Biochemist: The target is the bacterial outer membrane chaperone Skp: MKHLLLSLLFVFSAVSAQESKVGTIDIDYILGLMPELSAVQEQVTAYQTELSEGYAEKLSTYEKALQNYRDNESLLTLMQKKTKEDSLMVMQNELGQYQQNGNQLLALRQEDFMQPLYTKVGQSLERVAEAGGYTQVLLRDNNVVYIDNRFDLTLAVLKDLGIEVPKEQE

The starting binder is a nanobody: EVQLQASGGGLVQAGGSLRLSCAASRSISRVLAQGWYRQAPGKQRELVASISSVGKIYYPDSVKGRFAISRDNAENTVYLQMNSLKPEDTAVYYCNTLVLGQPPFWGQGTQVTVSS

In silico complex, binder last:
Amino acid sequence: MKHLLLSLLFVFSAVSAQESKVGTIDIDYILGLMPELSAVQEQVTAYQTELSEGYAEKLSTYEKALQNYRDNESLLTLMQKKTKEDSLMVMQNELGQYQQNGNQLLALRQEDFMQPLYTKVGQSLERVAEAGGYTQVLLRDNNVVYIDNRFDLTLAVLKDLGIEVPKEQE
Amino acid sequence: EVQLQASGGGLVQAGGSLRLSCAASRSISRVLAQGWYRQAPGKQRELVASISSVGKIYYPDSVKGRFAISRDNAENTVYLQMNSLKPEDTAVYYCNTLVLGQPPFWGQGTQVTVSS
């Protein structure tokens, strides 16, 4: 009974000794220094070109149909006019949807191209934070009103990644 | 919303210089990089200069040493100084701004023509 009570007290004391250590990181700054960034720019531009070619094809189809309707409108019955006008409206709506969907796809694909960079930073942050005993790391943004620079991990992560920090102007 | 205005193109003789400007209508949040691209007839658009939000600069070998990108954040403007121009540099030049979490912003093209 005496040894069991002592063991219970030891376990309780160990739990209560845990401390919080909070750091910050400026991920945008790190991303701006990564050598992979120009490749991401090229990948995003290539994908956007692909989407723009698809849009241009659909726009050409619509413009041809619209011109055909205008050139032949006087030859159509009222029912034929309504059918053509309804078809043109559907095409116009599809163009708007294609452009909006294209913007969403571009944003998602841009994040896919960025993912290897995020992964490298995240793995480096994990190593640096664990080695320093950090329990949380916050994004350094406008919501961080104060931080002691010793607890900002940005430069430590850059060093861990082997990225040379630019020299500040004097 | 945000608009990029590219300007400064024109006709120049080989060996000459031009300075392109790309002005944004307002400051842009979460900029990752700003770049200049060119597209010659029948070719794909290619990156010719890049400056990151923190000032890291990149040039492909085809223009390295002849082109210089710079930025004036107070004027929301990115510049491309093009020196020792060759007929092969003839293209429409476009600027863009790569932003985290949304599609890039593009300026309209400005024509650069280098006569031999």
């Amino acid at each position: 009974m005496k040894h069991l009570l002592l063991s219970l007290l030891f376990v309780f004391s160990a739990v209560s000794a845990q401390e919080s250590k909070v750091g910050t990181i400026d991920i945008d700054y790190i991303l701006g220094l990564m050598p992979e960034l120009s490749a991401v720019q090229e990948q995003v531009t290539a994908y956007q070109t692909e989407l723009s070619e698809g849009y241009a094809e659909k726009l050409s189809t619509y413009e041809k149909a619209l011109q055909n309707y205008r050139d032949n409108e006087s030859l159509l019955t009222l029912m034929q006019k309504k059918t053509k006008e309804d078809s043109l409206m559907v095409m116009q709506n599809e163009l708007g949807q294609y452009q909006q969907n294209g913007n969403q796809l571009l944003a998602l694909r841009q994040e896919d191209f960025m993912q290897p960079l995020y992964t490298k930073v995240g793995q480096s942050l994990e190593r640096v934070a664990e080695a320093g005993g950090y329990t949380q790391v916050l994004l350094r943004d406008n919501n961080v009103v104060y931080i002691d620079n010793r607890f900002d991990l940005t430069l430590a992560v850059l060093k861990d990644l082997g990225i040379e920090v630019p020299k500040e102007q004097e | 919303e945000v608009q990029l205005q590219a300007s400064g193109g024109g006709l120049v003789q080989a060996g000459g210089s031009l300075r392109l400007s790309c002005a944004a209508s307002r400051s842009i949040s979460r900029v990752l990089a700003q770049g200049w691209y060119r597209q010659a007839p029948g070719k794909q658009r290619e990156l010719v200069a890049s400056i990151s939000s923190v000032g890291k600069i990149y040039y492909p070998d085809s223009v390295k040493g002849r082109f210089a990108i710079s930025r004036d954040n107070a004027e929301n403007t990115v510049y491309l100084q093009m020196n020792s121009l060759k007929p092969e540099d003839t293209a429409v030049y476009y600027c863009n701004t790569l932003v985290l979490g949304q599609p890039p912003f593009w300026g309209q093209g400005t024509q650069v023509t280098v006569s031999s």

How does it sit, numbering each chain sequentially?

Structural biologist: It lies across Skp's helices. CDR1 and CDR2 cover the target from Asp28 to Gln41, while CDR3 reaches target Val44, Leu106 and Gln110. Framework residues also touch target Thr45 and Gln48. All structures and binding effects here are computed, not measured.

Biochemist: In CDR1, Ala33 rests against target Leu37 and Gln41, and Gly35 grazes Gln41. Do p.Ala33Tyr and p.Gly35Met hurt or help binding?

Structural biologist: They hurt badly, by prediction, leaving no reliable pose. Both add bulk, probably more than fits against this helix. The start remains our reference.

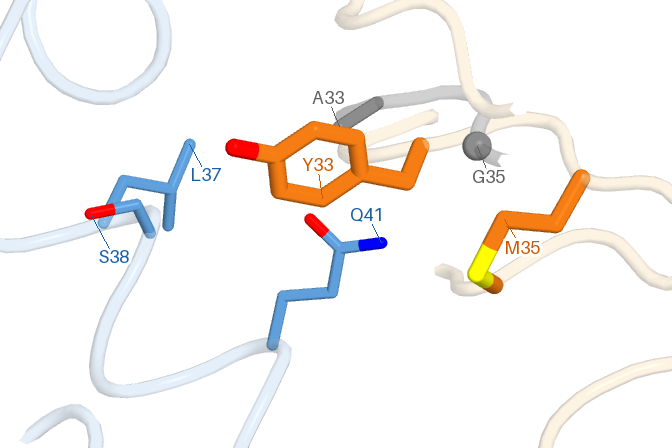
The swaps p.Ala33Tyr and p.Gly35Met near target Leu37, Ser38 and Gln41, with old side chains gray, new ones orange and target residues blue. Here and below, any dashes link polar atoms that lie close in one sampled model; the text follows the consensus of the predictions, so the two can differ.

Biochemist: Val54 in CDR2 contacts target Tyr29, Gly32 and Leu33. If I introduce p.Val54Ala with p.Gly35Ala, does binding go down?

Structural biologist: No, predicted binding goes up, and this becomes the reference. Ala54 keeps those neighbors, and Ala35 only brushes target Gln41. Binder Ser53 gains a hydrogen bond to the target's Asp28 backbone and Leu100 reaches target Tyr118, though contacts around Skp's Leu37, Ser38 and Glu42 lapse. A smaller residue may let CDR2 settle closer, but either swap could be responsible.

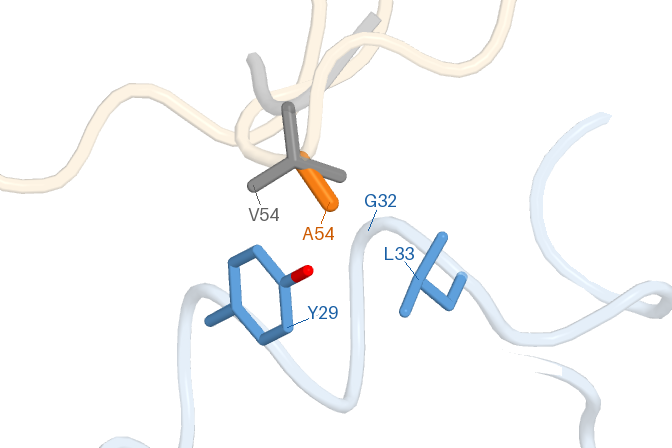
The swap p.Val54Ala beside target Tyr29, Gly32 and Leu33.

Biochemist: Ser52 in CDR2 hydrogen-bonds to the target's Gly32 backbone, and Pro104 in CDR3 touches target Val44 and Leu106. How would p.Ser52Lys with p.Pro104Leu change the interaction?

Structural biologist: It would weaken sharply in the model, with no credible placement. Lysine may be too long for such a close backbone approach, though the leucine could contribute.

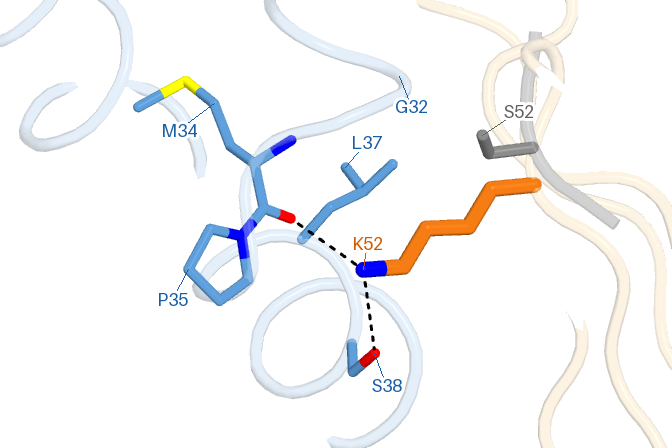
The swap p.Ser52Lys near target Gly32, Leu37 and Ser38.

Biochemist: In CDR3, Leu98 meets target Val44, and Leu100 meets target Leu31 and Tyr118. Do p.Leu98Thr and p.Leu100Ala hurt or help?

Structural biologist: They are predicted to hurt greatly. Both shorter side chains lose their packing and hardly reach Skp, and binder Ser53 loses its hydrogen bond. Hydrophobic surface is probably left uncovered.

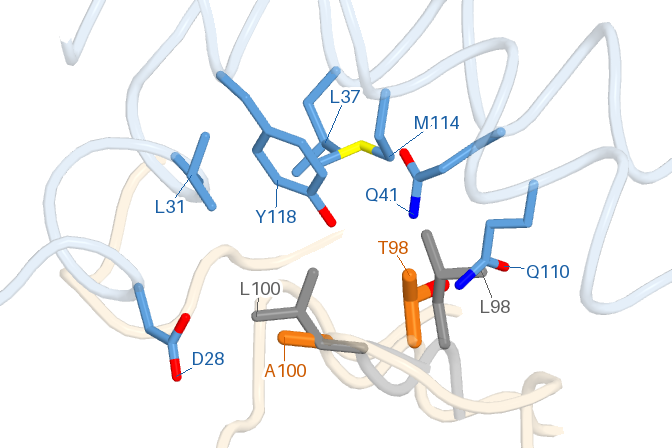
The swaps p.Leu98Thr and p.Leu100Ala near target Leu31, Gln41, Gln110 and Tyr118.

Biochemist: Arg30 in CDR1 forms a salt bridge with target Asp28. With p.Arg30His, plus p.Ser52Asp at the contact with target Gly32, does binding drop?

Structural biologist: Yes, predicted binding drops steeply, and no pose is convincing. Histidine is mostly uncharged, and aspartate normally cannot donate a hydrogen bond to a backbone carbonyl. Either could matter.

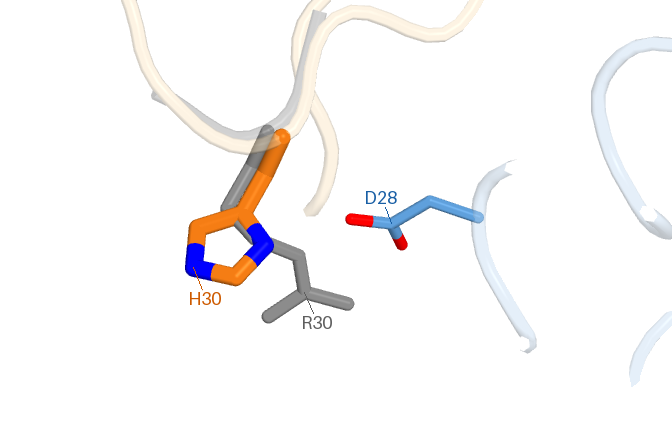
The swap p.Arg30His beside target Asp28.

Biochemist: How would p.Ser52Thr, against target Gly32, and p.Leu98Phe, against target Val44, change things?

Structural biologist: They would strengthen the modelled interaction, giving a new reference. Thr52 preserves the backbone hydrogen bond, while Phe98 spreads over target Leu37, Gln41, Val44, Gln110 and Met114. A few contacts go, including binder Pro104's with target Leu106. The ring plausibly fills space between helices, although its effect isn't isolated.

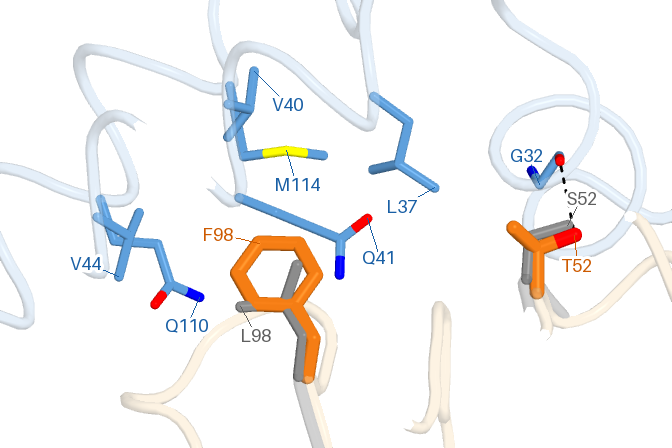
The swaps p.Ser52Thr and p.Leu98Phe among target Gly32, Leu37, Val44 and Met114.

Biochemist: Ala35 now has no consistent target contact, and Pro104 leans on target Val44. Do p.Ala35Gly and p.Pro104Asn hurt or help?

Structural biologist: They hurt in the prediction. Asn104 only skims target Val44, Gln48 and Gln110, so proline's packing seems to go unreplaced. Gly35 makes no lasting contact, leaving its role unexplained.

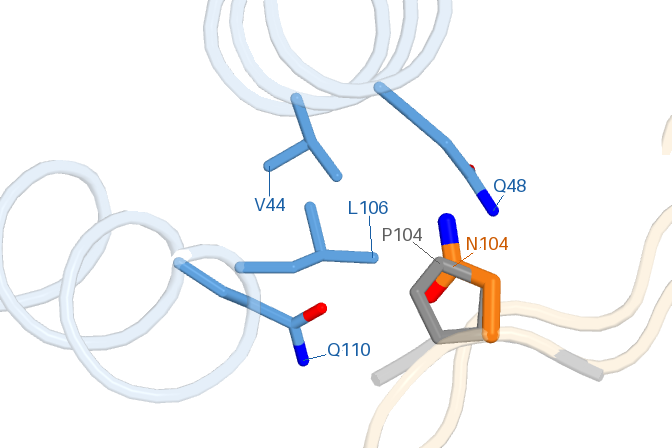
The swap p.Pro104Asn near target Val44, Gln48 and Gln110.

Biochemist: Leu32 in CDR1 sits against target Asp28, Leu31 and Leu37. If I add p.Leu32Tyr and p.Arg30Leu, at the salt bridge, does binding go down?

Structural biologist: Yes, computed binding falls heavily, without a dependable pose. Leucine cannot pair with target Asp28, and tyrosine may crowd the target's leucines.

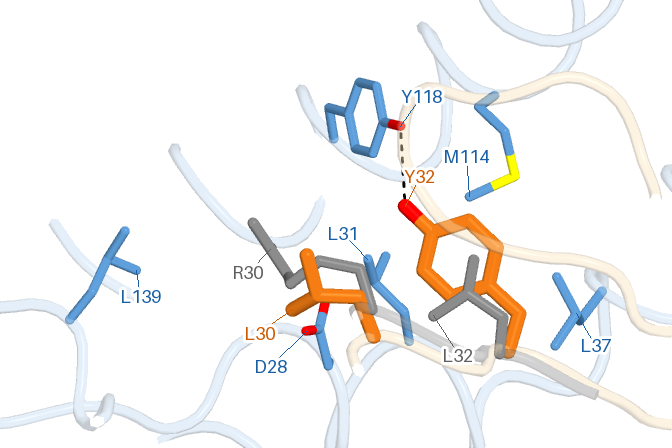
The swaps p.Arg30Leu and p.Leu32Tyr near target Asp28, Leu31 and Leu37.

Biochemist: How would p.Arg30His, facing target Asp28, combine with p.Leu100Lys, where leucine touches target Leu31 and Tyr118?

Structural biologist: Predicted binding likely wouldn't change, so the reference stays. His30 hydrogen-bonds to target Asp28, while Lys100 forms a salt bridge with it and still contacts target Tyr118. Lysine may compensate for arginine, or Asp52 may have been the main problem in the earlier His30 variant.

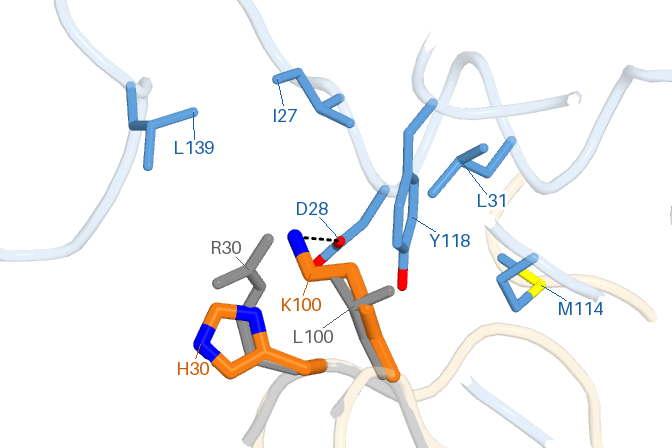
The swaps p.Arg30His and p.Leu100Lys around target Asp28, Leu31 and Tyr118.

Biochemist: Gly101 in CDR3 grazes target Gln110 and Glu111. Does p.Gly101Gln hurt or help alongside p.Leu32His, by target Leu31 and Leu37?

Structural biologist: The pair hurts severely in the model, which finds no trustworthy pose. A polar ring probably suits that hydrophobic patch poorly, though glutamine may also constrain CDR3.

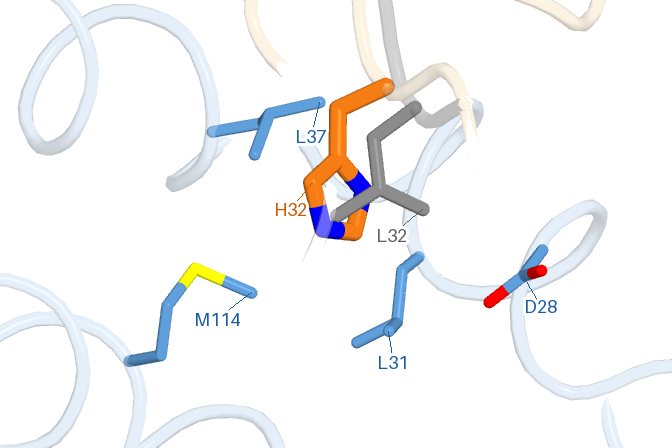
The swap p.Leu32His near target Asp28, Leu31, Leu37 and Met114.

Biochemist: Pro103 in CDR3 lies on target Leu106 and Ala107, and Pro104 on target Val44. With p.Pro103Trp and p.Pro104Ala, does binding drop?

Structural biologist: Yes, predicted binding drops a long way. Trp103 keeps only target Ala107, and Ala104 scarcely reaches Skp. Binder Phe98 loses target Leu37 and Val44, and Val99 loses its backbone hydrogen bond to target Gln110. The bulky ring may displace the loop.

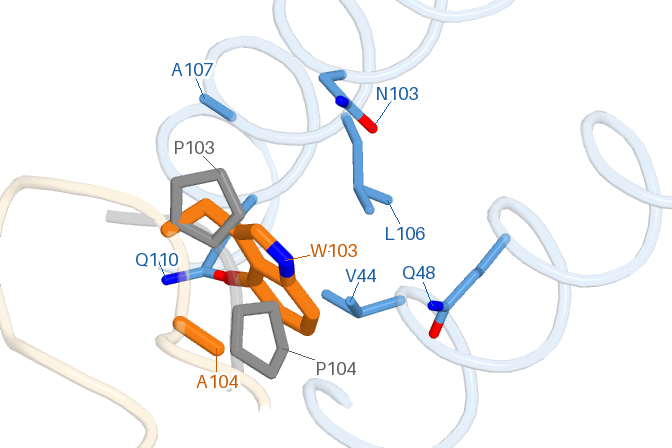
The swaps p.Pro103Trp and p.Pro104Ala near target Val44, Leu106, Ala107 and Gln110.

Biochemist: At those same prolines, how would p.Pro103Gly with p.Pro104Asn change the interaction?

Structural biologist: It would strengthen, by prediction, and this is now the reference. Gly103's backbone hydrogen-bonds to target Gln110, and Asn104 hydrogen-bonds to target Gln41, Thr45 and Gln48. Binder Asn96 also bonds to target Gln41. Phe98 gives up target Leu37 and Met114, and Leu100 moves from target Tyr118 to Met114. Asn104 made no such bonds beside Pro103, so glycine's flexibility may position it, although that earlier variant also carried Gly35.

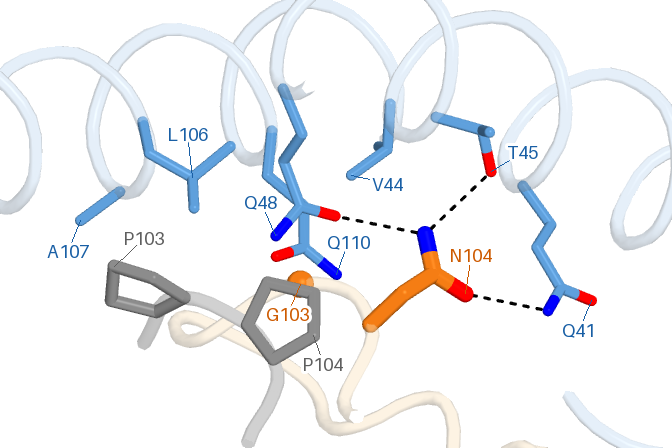
The swaps p.Pro103Gly and p.Pro104Asn near target Gln41, Thr45, Gln48 and Gln110.

Biochemist: With Leu100 on target Met114 and Gly103 bonded to target Gln110, do p.Leu100Ile and p.Gly103Tyr hurt or help?

Structural biologist: They are expected to hurt substantially. The binder shifts, placing Ile100 on target Asp28 and Tyr103 on target Asn103 and Leu106. Binder Asn96 and Asn104 lose their bonds to target Gln41. The new packing apparently cannot repay the disrupted polar network.

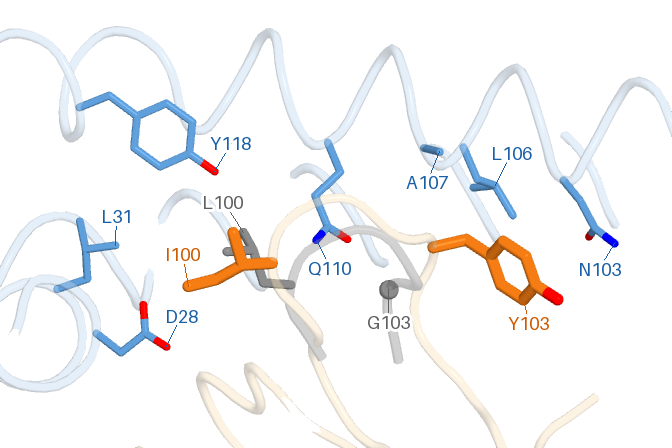
The swaps p.Leu100Ile and p.Gly103Tyr near target Asp28, Asn103, Leu106 and Gln110.

Biochemist: Asn96 in CDR3 bonds to target Gln41, and Phe98 covers target Gln41, Val44 and Gln110. If I introduce p.Asn96Thr and p.Phe98Lys, does binding go down?

Structural biologist: Yes, drastically in the prediction, and the pose becomes uncertain. Threonine may be too short for the bond, and lysine would put a charge among uncharged neighbors.

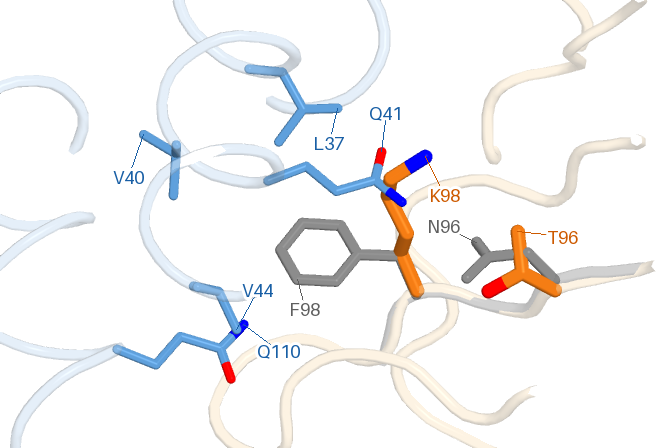
The swaps p.Asn96Thr and p.Phe98Lys, overlaid on the reference pose, near target Gln41, Val44 and Gln110.

Biochemist: How would p.Phe98Ser at that site, with p.Thr52Leu against target Gly32, change the interaction?

Structural biologist: It would weaken greatly in the model, again without a reliable placement. Leucine lacks threonine's hydroxyl, and serine probably leaves a gap where the ring was.

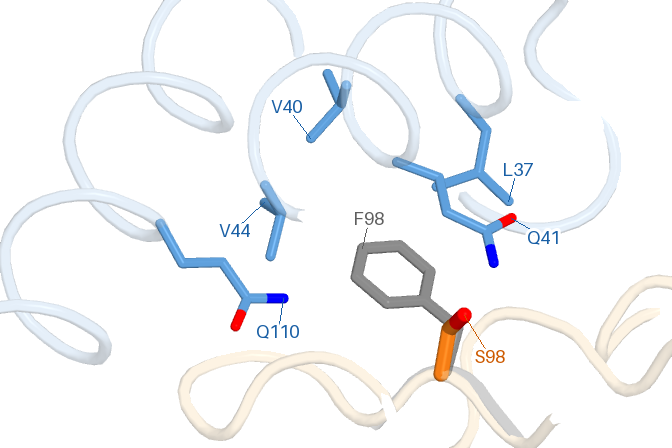
The swap p.Phe98Ser, overlaid on the reference pose, near target Gln41, Val44 and Gln110.

Biochemist: Val99 and Gly103 both bond to target Gln110 through their backbones. Do p.Val99Leu and p.Gly103Leu hurt or help?

Structural biologist: They hurt predicted binding. Leu99 keeps its bond, but Leu103 settles against target Asn103, Leu106 and Ala107 as the pose moves. Binder Asn96 and Gly101 lose their hydrogen bonds to target Gln41 and Gln110, respectively. As with tyrosine, bulk at binder position 103 seems to disturb the loop.

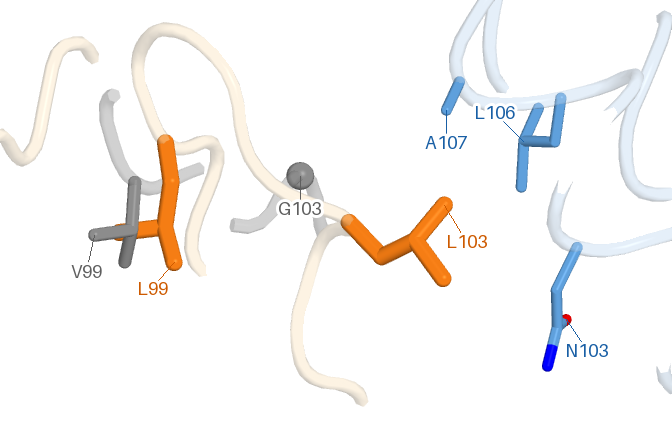
The swaps p.Val99Leu and p.Gly103Leu near target Asn103, Leu106 and Ala107, with the reference binder overlaid on the variant's pose.

Biochemist: Leu100 contacts target Met114, and Gly101's backbone bonds to target Gln110. With p.Leu100His and p.Gly101Glu, does binding drop?

Structural biologist: No, predicted binding holds about steady, and the reference stays. His100 hydrogen-bonds to target Asp28 and Tyr118, perhaps offsetting the bonds to target Gln110 lost at binder positions 101 and 102. Glu101 makes only glancing contact.

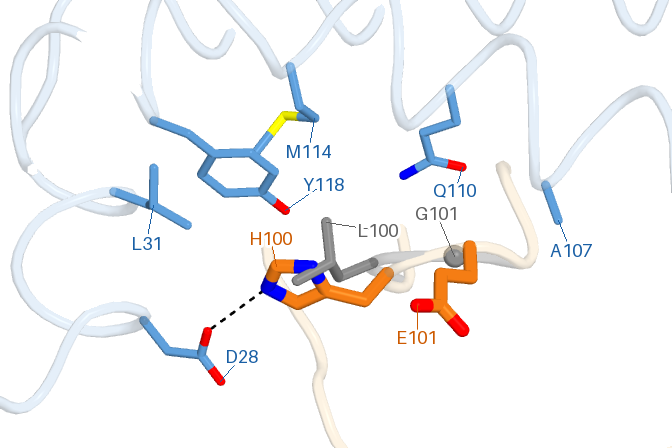
The swaps p.Leu100His and p.Gly101Glu near target Asp28, Gln110, Met114 and Tyr118.

Biochemist: Ala54 touches target Tyr29, Gly32 and Leu33, and Val99 bonds to target Gln110. How would p.Ala54Gly with p.Val99Ala change things?

Structural biologist: They would likely leave modelled binding much the same. Gly54's contacts fade and binder Lys56 loses target Leu33, but Ala99 keeps its backbone bond. Neither original side chain seems essential.

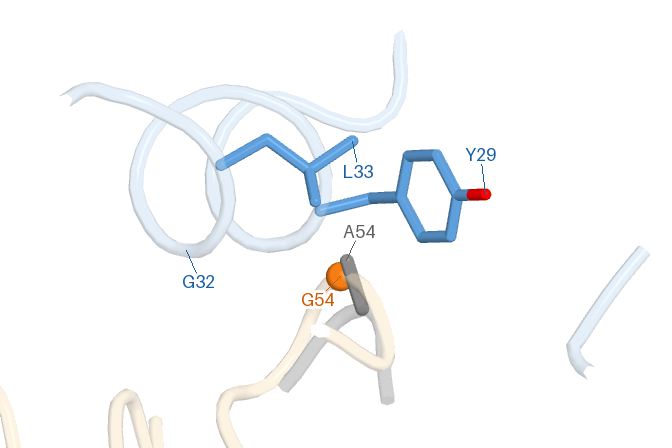
The swap p.Ala54Gly beside target Tyr29, Gly32 and Leu33.

Biochemist: Which design comes out best overall?

Structural biologist: The current reference, carrying p.Gly35Ala, p.Ser52Thr, p.Val54Ala, p.Leu98Phe, p.Pro103Gly and p.Pro104Asn. Its modelled interface is confident, and it is predicted to bind far better than the start: EVQLQASGGGLVQAGGSLRLSCAASRSISRVLAQAWYRQAPGKQRELVASITSAGKIYYPDSVKGRFAISRDNAENTVYLQMNSLKPEDTAVYYCNTFVLGQGNFWGQGTQVTVSS

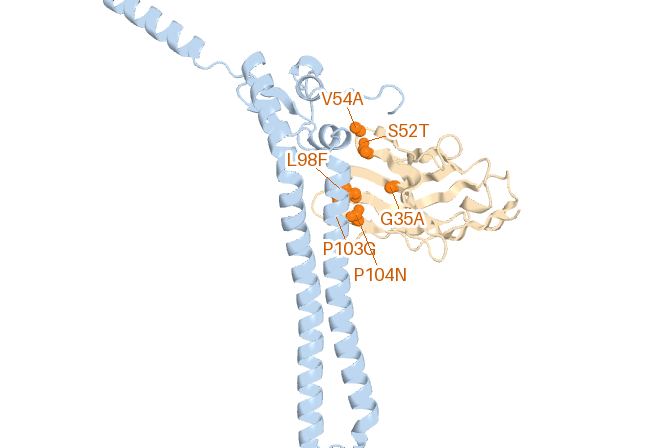
The final complex, with Skp pale blue, the binder pale orange and side chains differing from the start as orange spheres.

Biochemist: So what does Skp want from a binder?

Structural biologist: With the caveat that swaps came in pairs, the predictions favor a polar partner for target Asp28, such as Arg30, and Leu32 against target Leu31 and Leu37. Around target Gly32, they favor a small hydroxyl side chain at binder position 52 and a small residue at 54.

In CDR3, they favor Phe98 against target Val44, backbone hydrogen bonds to target Gln110, and flexible Gly103 beside Asn104, which joins Asn96 in engaging target Gln41. Binder positions 99 and 100 look more forgiving, and 100 accepts lysine or histidine reaching target Asp28.

The choices to avoid, by prediction, are bulk at binder positions 33 and 35 together or at 103, polar rings at 32, long or charged side chains at 52, and small or charged ones at 98.